What a Small Helical Binder Needs on an Hsp20 Strand Surface

Let's begin with the surface to be covered. It is the face of a beta sheet, where greasy side chains alternate with polar and charged ones, bordered by loops that carry lysines. It belongs to an Hsp20/alpha crystallin family protein from a Verrucomicrobiota bacterium, and the sequence here may be only one domain of it. The binder is a 75-residue helical miniprotein.

Target sequence: MDMSREPEKQPRWWVPHTDVFVTDAGMTILVELAGTRKEDLEVTVEGGRLRIQGDRPHPYPGNHAGTTHLVREIEFGNFETVLEVPQGYEIKKAKASYAAGFFRIEVPKQL

Starting binder sequence: SRSEEMRAAFREAIRKMREIIERGRREGLSPEEVRAELEALREEFMRELEAIAGGESEEEQMQIQLAMFDAFMNS

Backbone model:
């Protein structure tokens, strides 16, 4: 299969599932990041973009010894996603929260 | 870069936050005492970020780092 011929295309960082939506109050970014610790989650701003990155640790320290996965779908390790913040939203007034496995950023409309 | 400096300051601030919370547990500090120390750390962190920031995009980065700090302080 031709798929095996892309050896160096991607970094090993996974992309978390993310919703981005707007309301009359502003823009909300919602990221599914259960199991990620505070110290392993960062957000940076670059030219109207928000970069959300971090590291979600594997929950089973002995995972390699004597483990056979029957289903394996959950992503662990380094992750990164980059999200555009359109003109008309005020990054300086953004609020964030991290609860129940969801990381949330709310960017209010510019007055 | 200034962005890298702000990220480094953020990581150190979060490490200090964890130490305050853990020491509060070990020493039996009240929630009010722990909160007071966290607010002092926040103010110190804000001053560090202000010293790094040099323009509009760095000011946005500074405010995002503060929002992240607040999210973790309140979680």
């Amino acid at each position: 299969m031709d798929m095996s011929r892309e050896p160096e295309k991607q970094p090993r960082w996974w992309v978390p599932h993310t919703d981005v939506f707007v309301t009359d109050a502003g823009m909300t970014i919602l990221v599914e990041l259960a199991g990620t610790r505070k110290e392993d989650l960062e957000v940076t701003v670059e030219g109207g973009r928000l970069r959300i990155q971090g590291d979600r640790p594997h929950p089973y320290p002995g995972n390699h010894a004597g483990t056979t996965h029957l289903v394996r779908e959950i992503e662990f390790g380094n992750f990164e996603t980059v999200l555009e913040v359109p003109q008309g939203y005020e990054i300086k007034k953004a609020k964030a929260s991290y609860a129940a496995g969801f990381f949330r950023i709310e960017v209010p409309k510019q007055l | 870069s200034r962005s890298e400096e702000m990220r480094a300051a953020f990581r150190e601030a979060i490490r200090k936050m964890r130490e305050i919370i853990e020491r509060g547990r070990r020493e039996g500090l009240s929630p009010e005492e722990v909160r007071a120390e966290l607010e002092a750390l926040r103010e110190e962190f804000m001053r560090e970020l202000e010293a790094i920031a040099g323009g509009e995009s760095e000011e946005e980065q500074m405010q995002i780092q503060l929002a992240m700090f607040d999210a973790f302080m309140n979680s």

Helix 3 of the binder does most of the covering. Its Ile64 and Met68 lie over target Leu41, Val43, Val45, Leu50, Ile91 and Phe103, while Gln61 hydrogen-bonds to the backbone of target Val43 and Val45. Helix 1 adds Arg7 and Arg11, both salt-bridged to target Glu42. Every structure and every verdict below is a model's computed opinion of the interface; nothing has been measured in a laboratory. Each design alters the incumbent, the best binder so far.

Suppose F10L/E59R/F72L were present. Binder Phe10 only grazes target Leu41 and Glu42, Glu59 salt-bridges Lys92, and Phe72 covers Lys38, Leu41 and Tyr98. Would this binder become a poorer binder of the target?

Prediction: Yes, a far poorer one, and the incumbent stays. No reliable placement emerges, so there are no new contacts to read. One likely factor is Arg59, which would set positive charge against target Lys92.

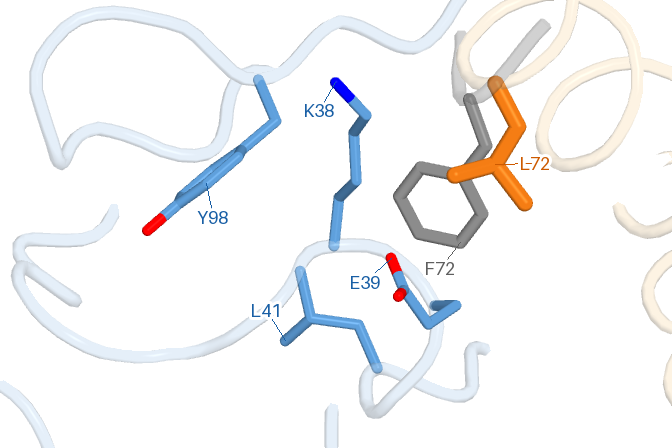
F72L in close-up, old side chain gray and new one orange, with target Lys38, Glu39, Leu41 and Tyr98 in blue. In every panel, a dashed line is a polar contact in that particular model; the text goes by what most predictions agree on, which may be fewer bonds.

I'd welcome your opinion on whether R18V/E60R/Q65N pushes the affinity of the binder up or down. Binder Arg18 salt-bridges target Glu39 but sits near the like-charged Arg37. Glu60 rests on Ile91 and Lys92, and Gln65 just reaches Val43.

Prediction: Down, by a wide margin; the incumbent stays. The model cannot settle how the chains meet. Arg60 beside target Lys92 again suggests repulsion, though the three substitutions cannot be separated.

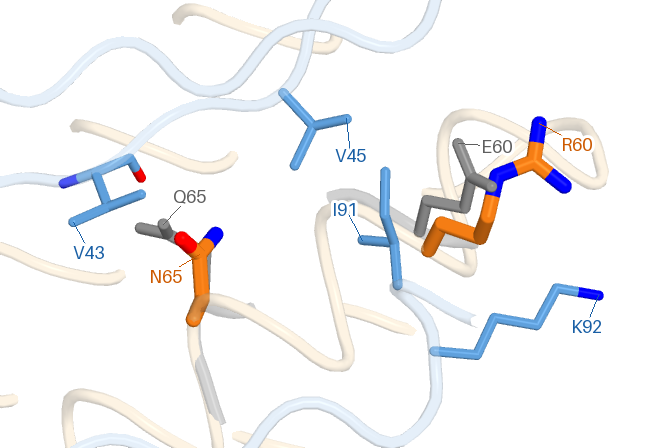
E60R and Q65N laid onto the earlier design's pose, near target Val43, Val45, Ile91 and Lys92.

I'm curious whether S3N/E60H/A67D leaves the target bound more firmly than the incumbent does. Binder Ser3 brushes Thr44, Glu60 lies on Ile91 and Lys92, and Ala67 lightly meets Ala94, Lys95 and Ala96.

Prediction: No, far less firmly, so the incumbent stays. The interface is again unresolved. The old contacts don't single out a culprit: Asp67 brings charge near two alanines, but also near a lysine that could welcome it.

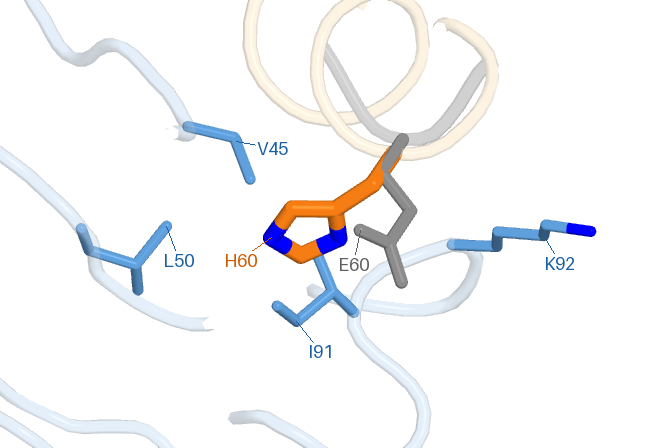
E60H laid onto the earlier design's pose, near target Val45, Leu50, Ile91 and Lys92.

Suppose Q65Y were present, alone. The old Gln65 makes only light contact with target Val43. Would this binder become a poorer binder of the target?

Prediction: No, a better one, and it becomes the incumbent. Tyr65 hydrogen-bonds to target Glu42, and Met68 now touches Glu42 but leaves Phe103. Arg11 loses its salt bridge with Glu42, so this is a trade. Probably the larger ring, with its polar hydroxyl, suits this mixed patch better.

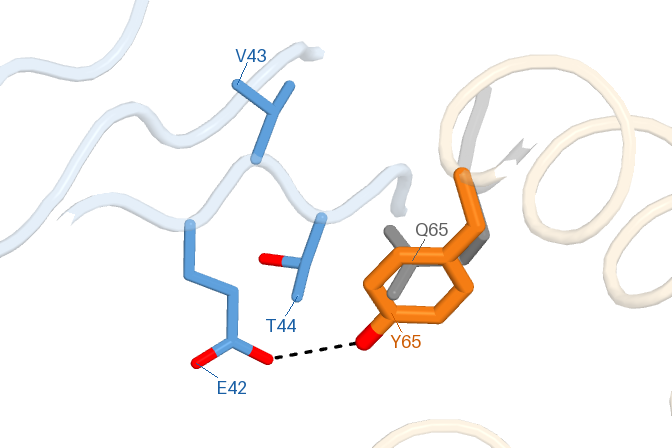
Q65Y in close-up, with target Glu42, Val43 and Thr44.

Does E59Y/E60Y/S75Y push the affinity of the binder up or down? I'd welcome your opinion. Glu59 salt-bridges target Lys92, Glu60 lies against Ile91 and Lys92, and Ser75 hydrogen-bonds to Lys38.

Prediction: Down, and far down; the incumbent stays. The model finds no dependable arrangement. Three bulky rings arriving together may simply crowd the interface, but which one matters is unknown.

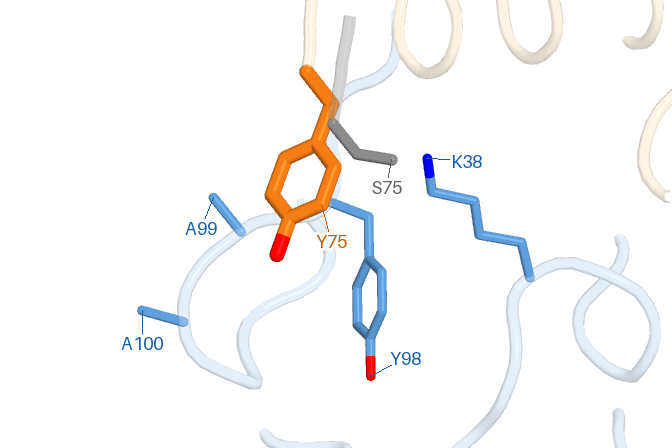
S75Y in close-up, with target Lys38, Tyr98, Ala99 and Ala100.

Now F72L by itself. Phe72 covers target Lys38 and Leu41, and its backbone hydrogen-bonds to Lys38. I'm curious whether this substitution leaves the target bound more firmly than the incumbent does.

Prediction: No, far less firmly, and the incumbent stays. Leu72 keeps Lys38 but loses Leu41 and the backbone bond. Ile14 leaves Glu39, Ala71 leaves Ser97, and Met68 exchanges Glu42 for Phe103. The likely reason is that leucine is smaller and lacks the flat aromatic ring.

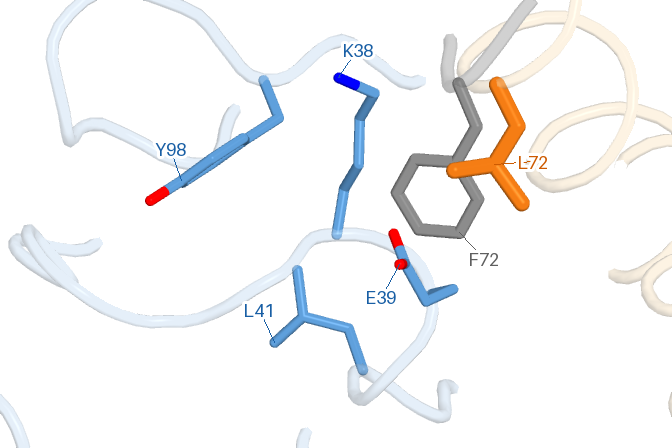
F72L in close-up, with target Lys38, Glu39, Leu41 and Tyr98.

Suppose F45L/E48D/E60A were present. Binder Phe45 and Glu48, on helix 2, have no steady contact with the target, while Glu60 rests on Ile91 and Lys92. Would this binder become a poorer one?

Prediction: No, a better one, and the new incumbent. Ala60 only skims Val45, Ile91 and Lys92, and the helix 2 positions still touch nothing. A small, uncharged residue may sit more easily beside greasy Val45 and Ile91, but the helix 2 substitutions could also contribute.

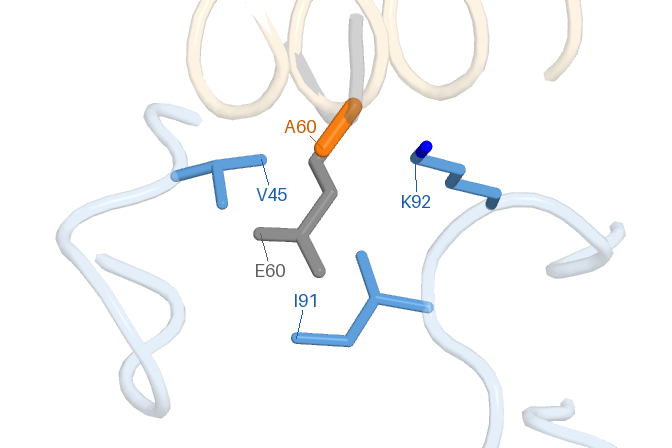
E60A in close-up, with target Val45, Ile91 and Lys92.

Would I64G/M68Y/A71W push affinity up or down? Ile64 covers target Val43, Val45, Leu50 and Ile91; Met68 covers Leu41, Glu42 and Val43; Ala71 sits on Ala96 and Ser97.

Prediction: Down, by a large step; the incumbent stays. No trustworthy pose survives. Glycine has no side chain to replace isoleucine's greasy contact, which is a plausible part of the loss.

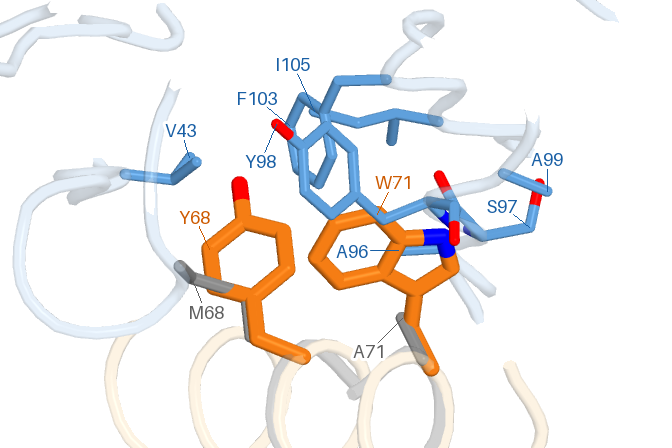
M68Y and A71W laid onto the earlier design's pose, among target Val43, Ala96, Ser97, Tyr98, Ala99, Phe103 and Ile105.

Does Q63W/A71P/F72Y leave the target bound more firmly than the incumbent does? Gln63 lies along Lys92, Ala71 sits on Ala96 and Ser97, and Phe72 covers Lys38, Leu41 and Tyr98.

Prediction: No, far less firmly, and the incumbent stays. The binding arrangement is lost from view. Proline tends to disrupt helices, and position 71 is in one, so it is a reasonable suspect. Tyr72 cannot be judged from this mixture.

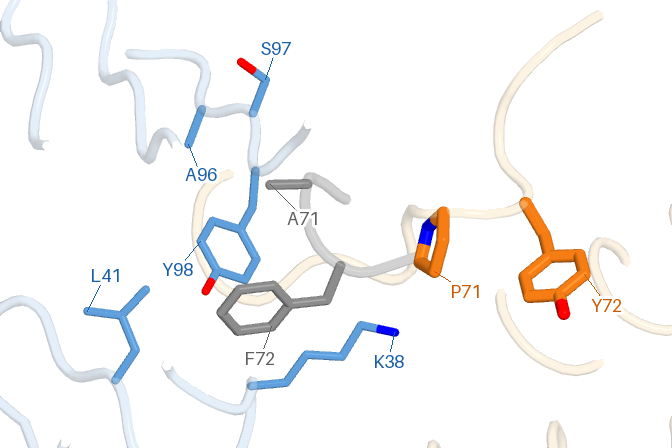
A71P and F72Y laid onto the earlier design's pose, with target Lys38, Leu41, Ala96, Ser97 and Tyr98.

Suppose I64M/Y65I/F72V were present. Ile64 fills the space over Val43, Val45, Leu50 and Ile91, Tyr65 lightly meets Glu42 and Val43, and Phe72 covers Lys38, Leu41 and Tyr98. Is this a poorer binder?

Prediction: Yes, far poorer; the incumbent stays. The model offers no firm pose. Val72, like the leucine tried alone there, is smaller than phenylalanine and has no ring, which probably hurts.

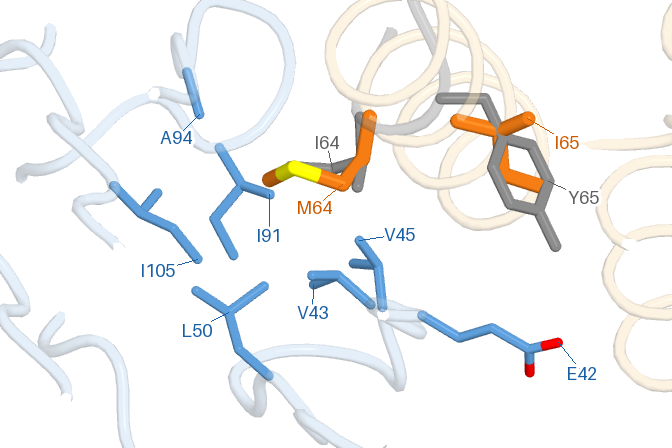
I64M and Y65I in close-up, with target Glu42, Val43, Val45, Leu50, Ile91, Ala94 and Ile105.

Up or down for R11K/R18G/S57E? Arg11 hydrogen-bonds to the backbone of target Glu39, Arg18 salt-bridges Glu39's side chain, and Ser57 has no steady contact.

Prediction: Up, and this is the new incumbent. Lys11 keeps the backbone bond, while Gly18 merely grazes Lys38. Glu57 reaches Val45 and Glu46 and bonds to Gly47's backbone. Met17 gains Lys38, but Phe72 and Ser75 lose their hydrogen bonds to it. The longer, polar Glu57 plausibly helps, though the substitutions came together.

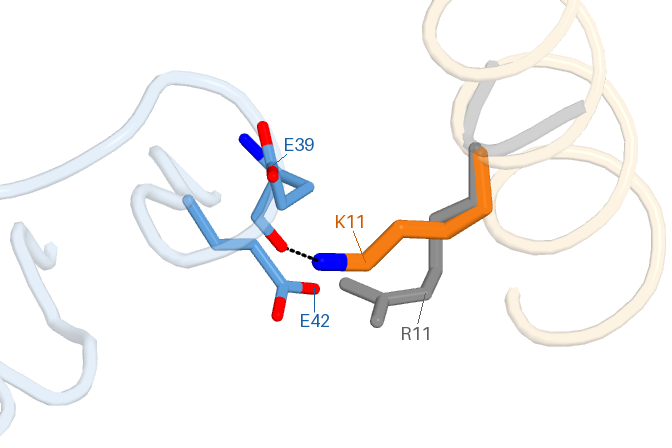
R11K in close-up, with target Glu39 and Glu42.

Is the target held more firmly with E57F/A60W/A71V? Glu57 has the contacts just described, Ala60 touches Val45, and Ala71 sits on Ala96 and Ser97.

Prediction: No, far less firmly, so the incumbent stays. No stable picture of the complex appears. All three side chains grow greasier and two small alanines grow larger, so crowding is a fair guess.

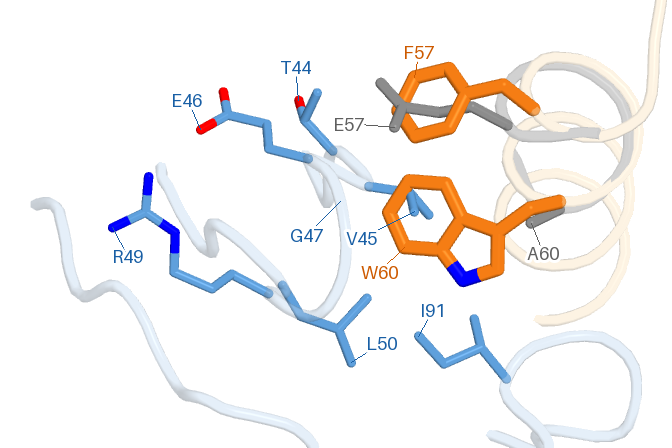
E57F and A60W laid onto the earlier design's pose, near target Thr44, Val45, Glu46, Gly47, Arg49, Leu50 and Ile91.

Suppose S3R were present, alone, where Ser3 has no steady target contact. Would this be a poorer binder?

Prediction: No, about as good as before; the incumbent stays. Arg3 hydrogen-bonds to the backbone of target Val45, but Glu57 loses its own contact with Val45. Gain and loss may roughly cancel.

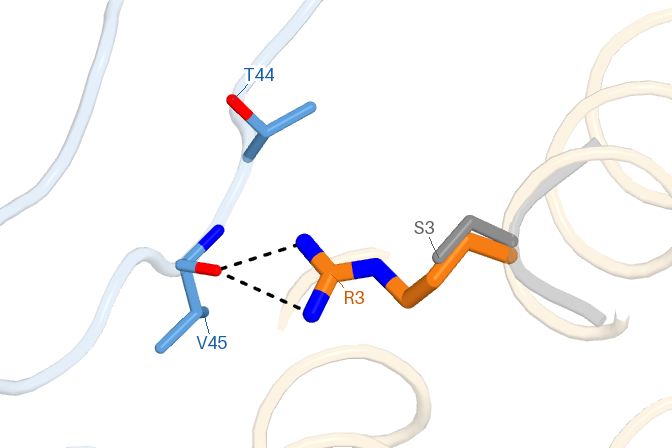
S3R in close-up, with target Thr44 and Val45.

Which way does M6E/E59L/Q63A push affinity? Met6 touches nothing steadily, Glu59 salt-bridges Lys92, and Gln63 rests on Lys92.

Prediction: Neither direction, it seems, and the incumbent stays. Glu6 is still idle, Leu59 only brushes Lys92, and Ala63 still rests on it. The lost salt bridge may matter little because it lies beside other contacts, or another substitution may compensate.

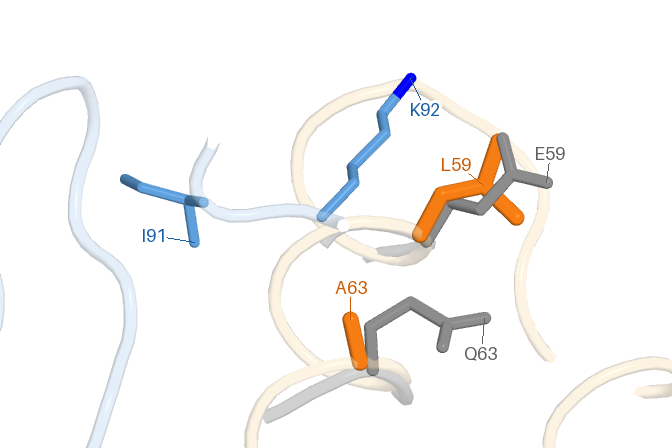
E59L and Q63A in close-up, with target Ile91 and Lys92.

And E59K/Q63D/S75D: is the target bound more firmly? Glu59 and Gln63 both engage Lys92, and Ser75 barely meets Tyr98.

Prediction: No, far less firmly; the incumbent stays. Lys59 loses contact, Asp63 stays on Lys92, and Asp75 gains a salt bridge with Lys38. That gain evidently doesn't rescue the design. Lys59 facing Lys92, like charge against like, is the likeliest problem.

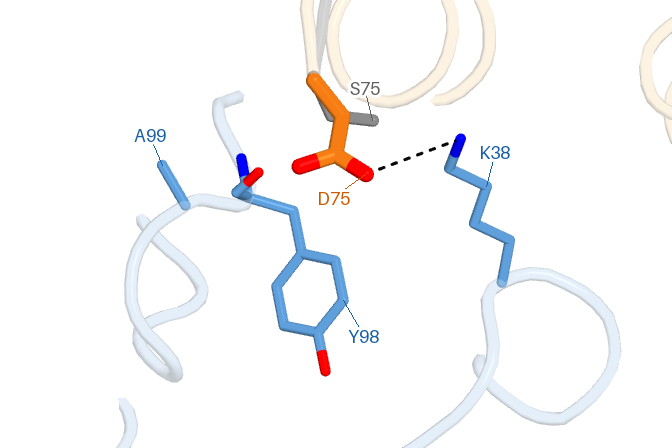
S75D in close-up, with target Lys38, Tyr98 and Ala99.

Suppose, finally, G18R/E57N/Y65W were present. Gly18 grazes Lys38, Glu57 touches Val45 and Glu46 and bonds to Gly47's backbone, and Tyr65 skims Val43. Is this a poorer binder?

Prediction: Yes, plainly poorer, and the incumbent stays. Yet Arg18 salt-bridges Glu39, Asn57 bonds to the backbone of Val45 and Gly47, and Trp65 bonds to that of Val43. Phe72 and Ser75 regain hydrogen bonds to Lys38, while Met17 and Ala60 lose contacts. The contacts don't explain this result.

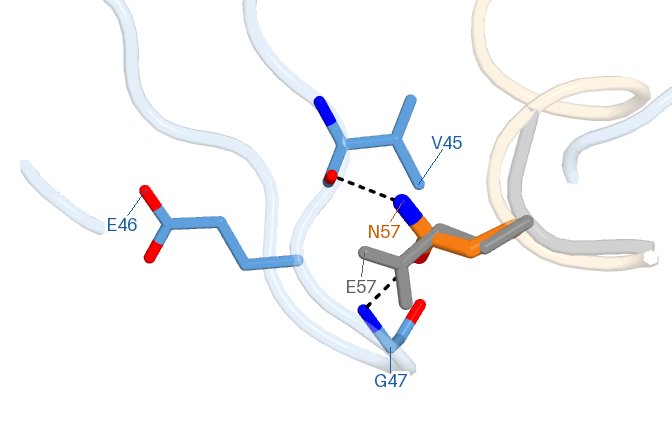
E57N in close-up, with target Val45, Glu46 and Gly47.

The overall best is therefore the design that introduced R11K/R18G/S57E on top of the earlier gains. It is predicted to bind far better than the starting binder.

Final binder sequence: SRSEEMRAAFKEAIRKMGEIIERGRREGLSPEEVRAELEALREELMRDLEAIAGGEEEEAQMQIYLAMFDAFMNS

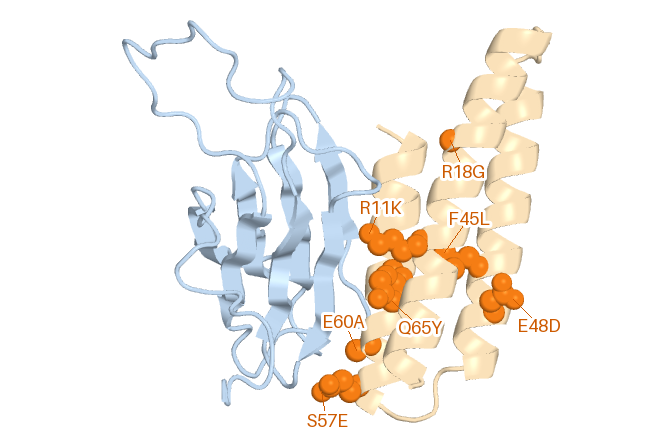
The whole final complex, target pale blue and binder pale orange, with side chains that differ from the start as orange spheres.

So what does this target want? The predictions favor a greasy ridge on helix 3, with Ile64 and Met68 over the strands and Phe72 at the edge by Lys38, Leu41 and Tyr98. Phe72 has the clearest support, since leucine alone there costs a great deal. Gln61 supplies polar bonds to strand backbone, though it was never varied. Tyr65 is favored over glutamine. Small residues look suitable at 60 and 71, where every larger replacement fell within a far poorer design. Near Lys92, avoid positive charge at 59 and 60; an acid at 59 fits, but leucine was tolerated in one combination. Glu57 looks useful, with its credit shared. Above all, don't simply count polar contacts: extra hydrogen bonds and salt bridges sometimes accompany a weaker predicted binder.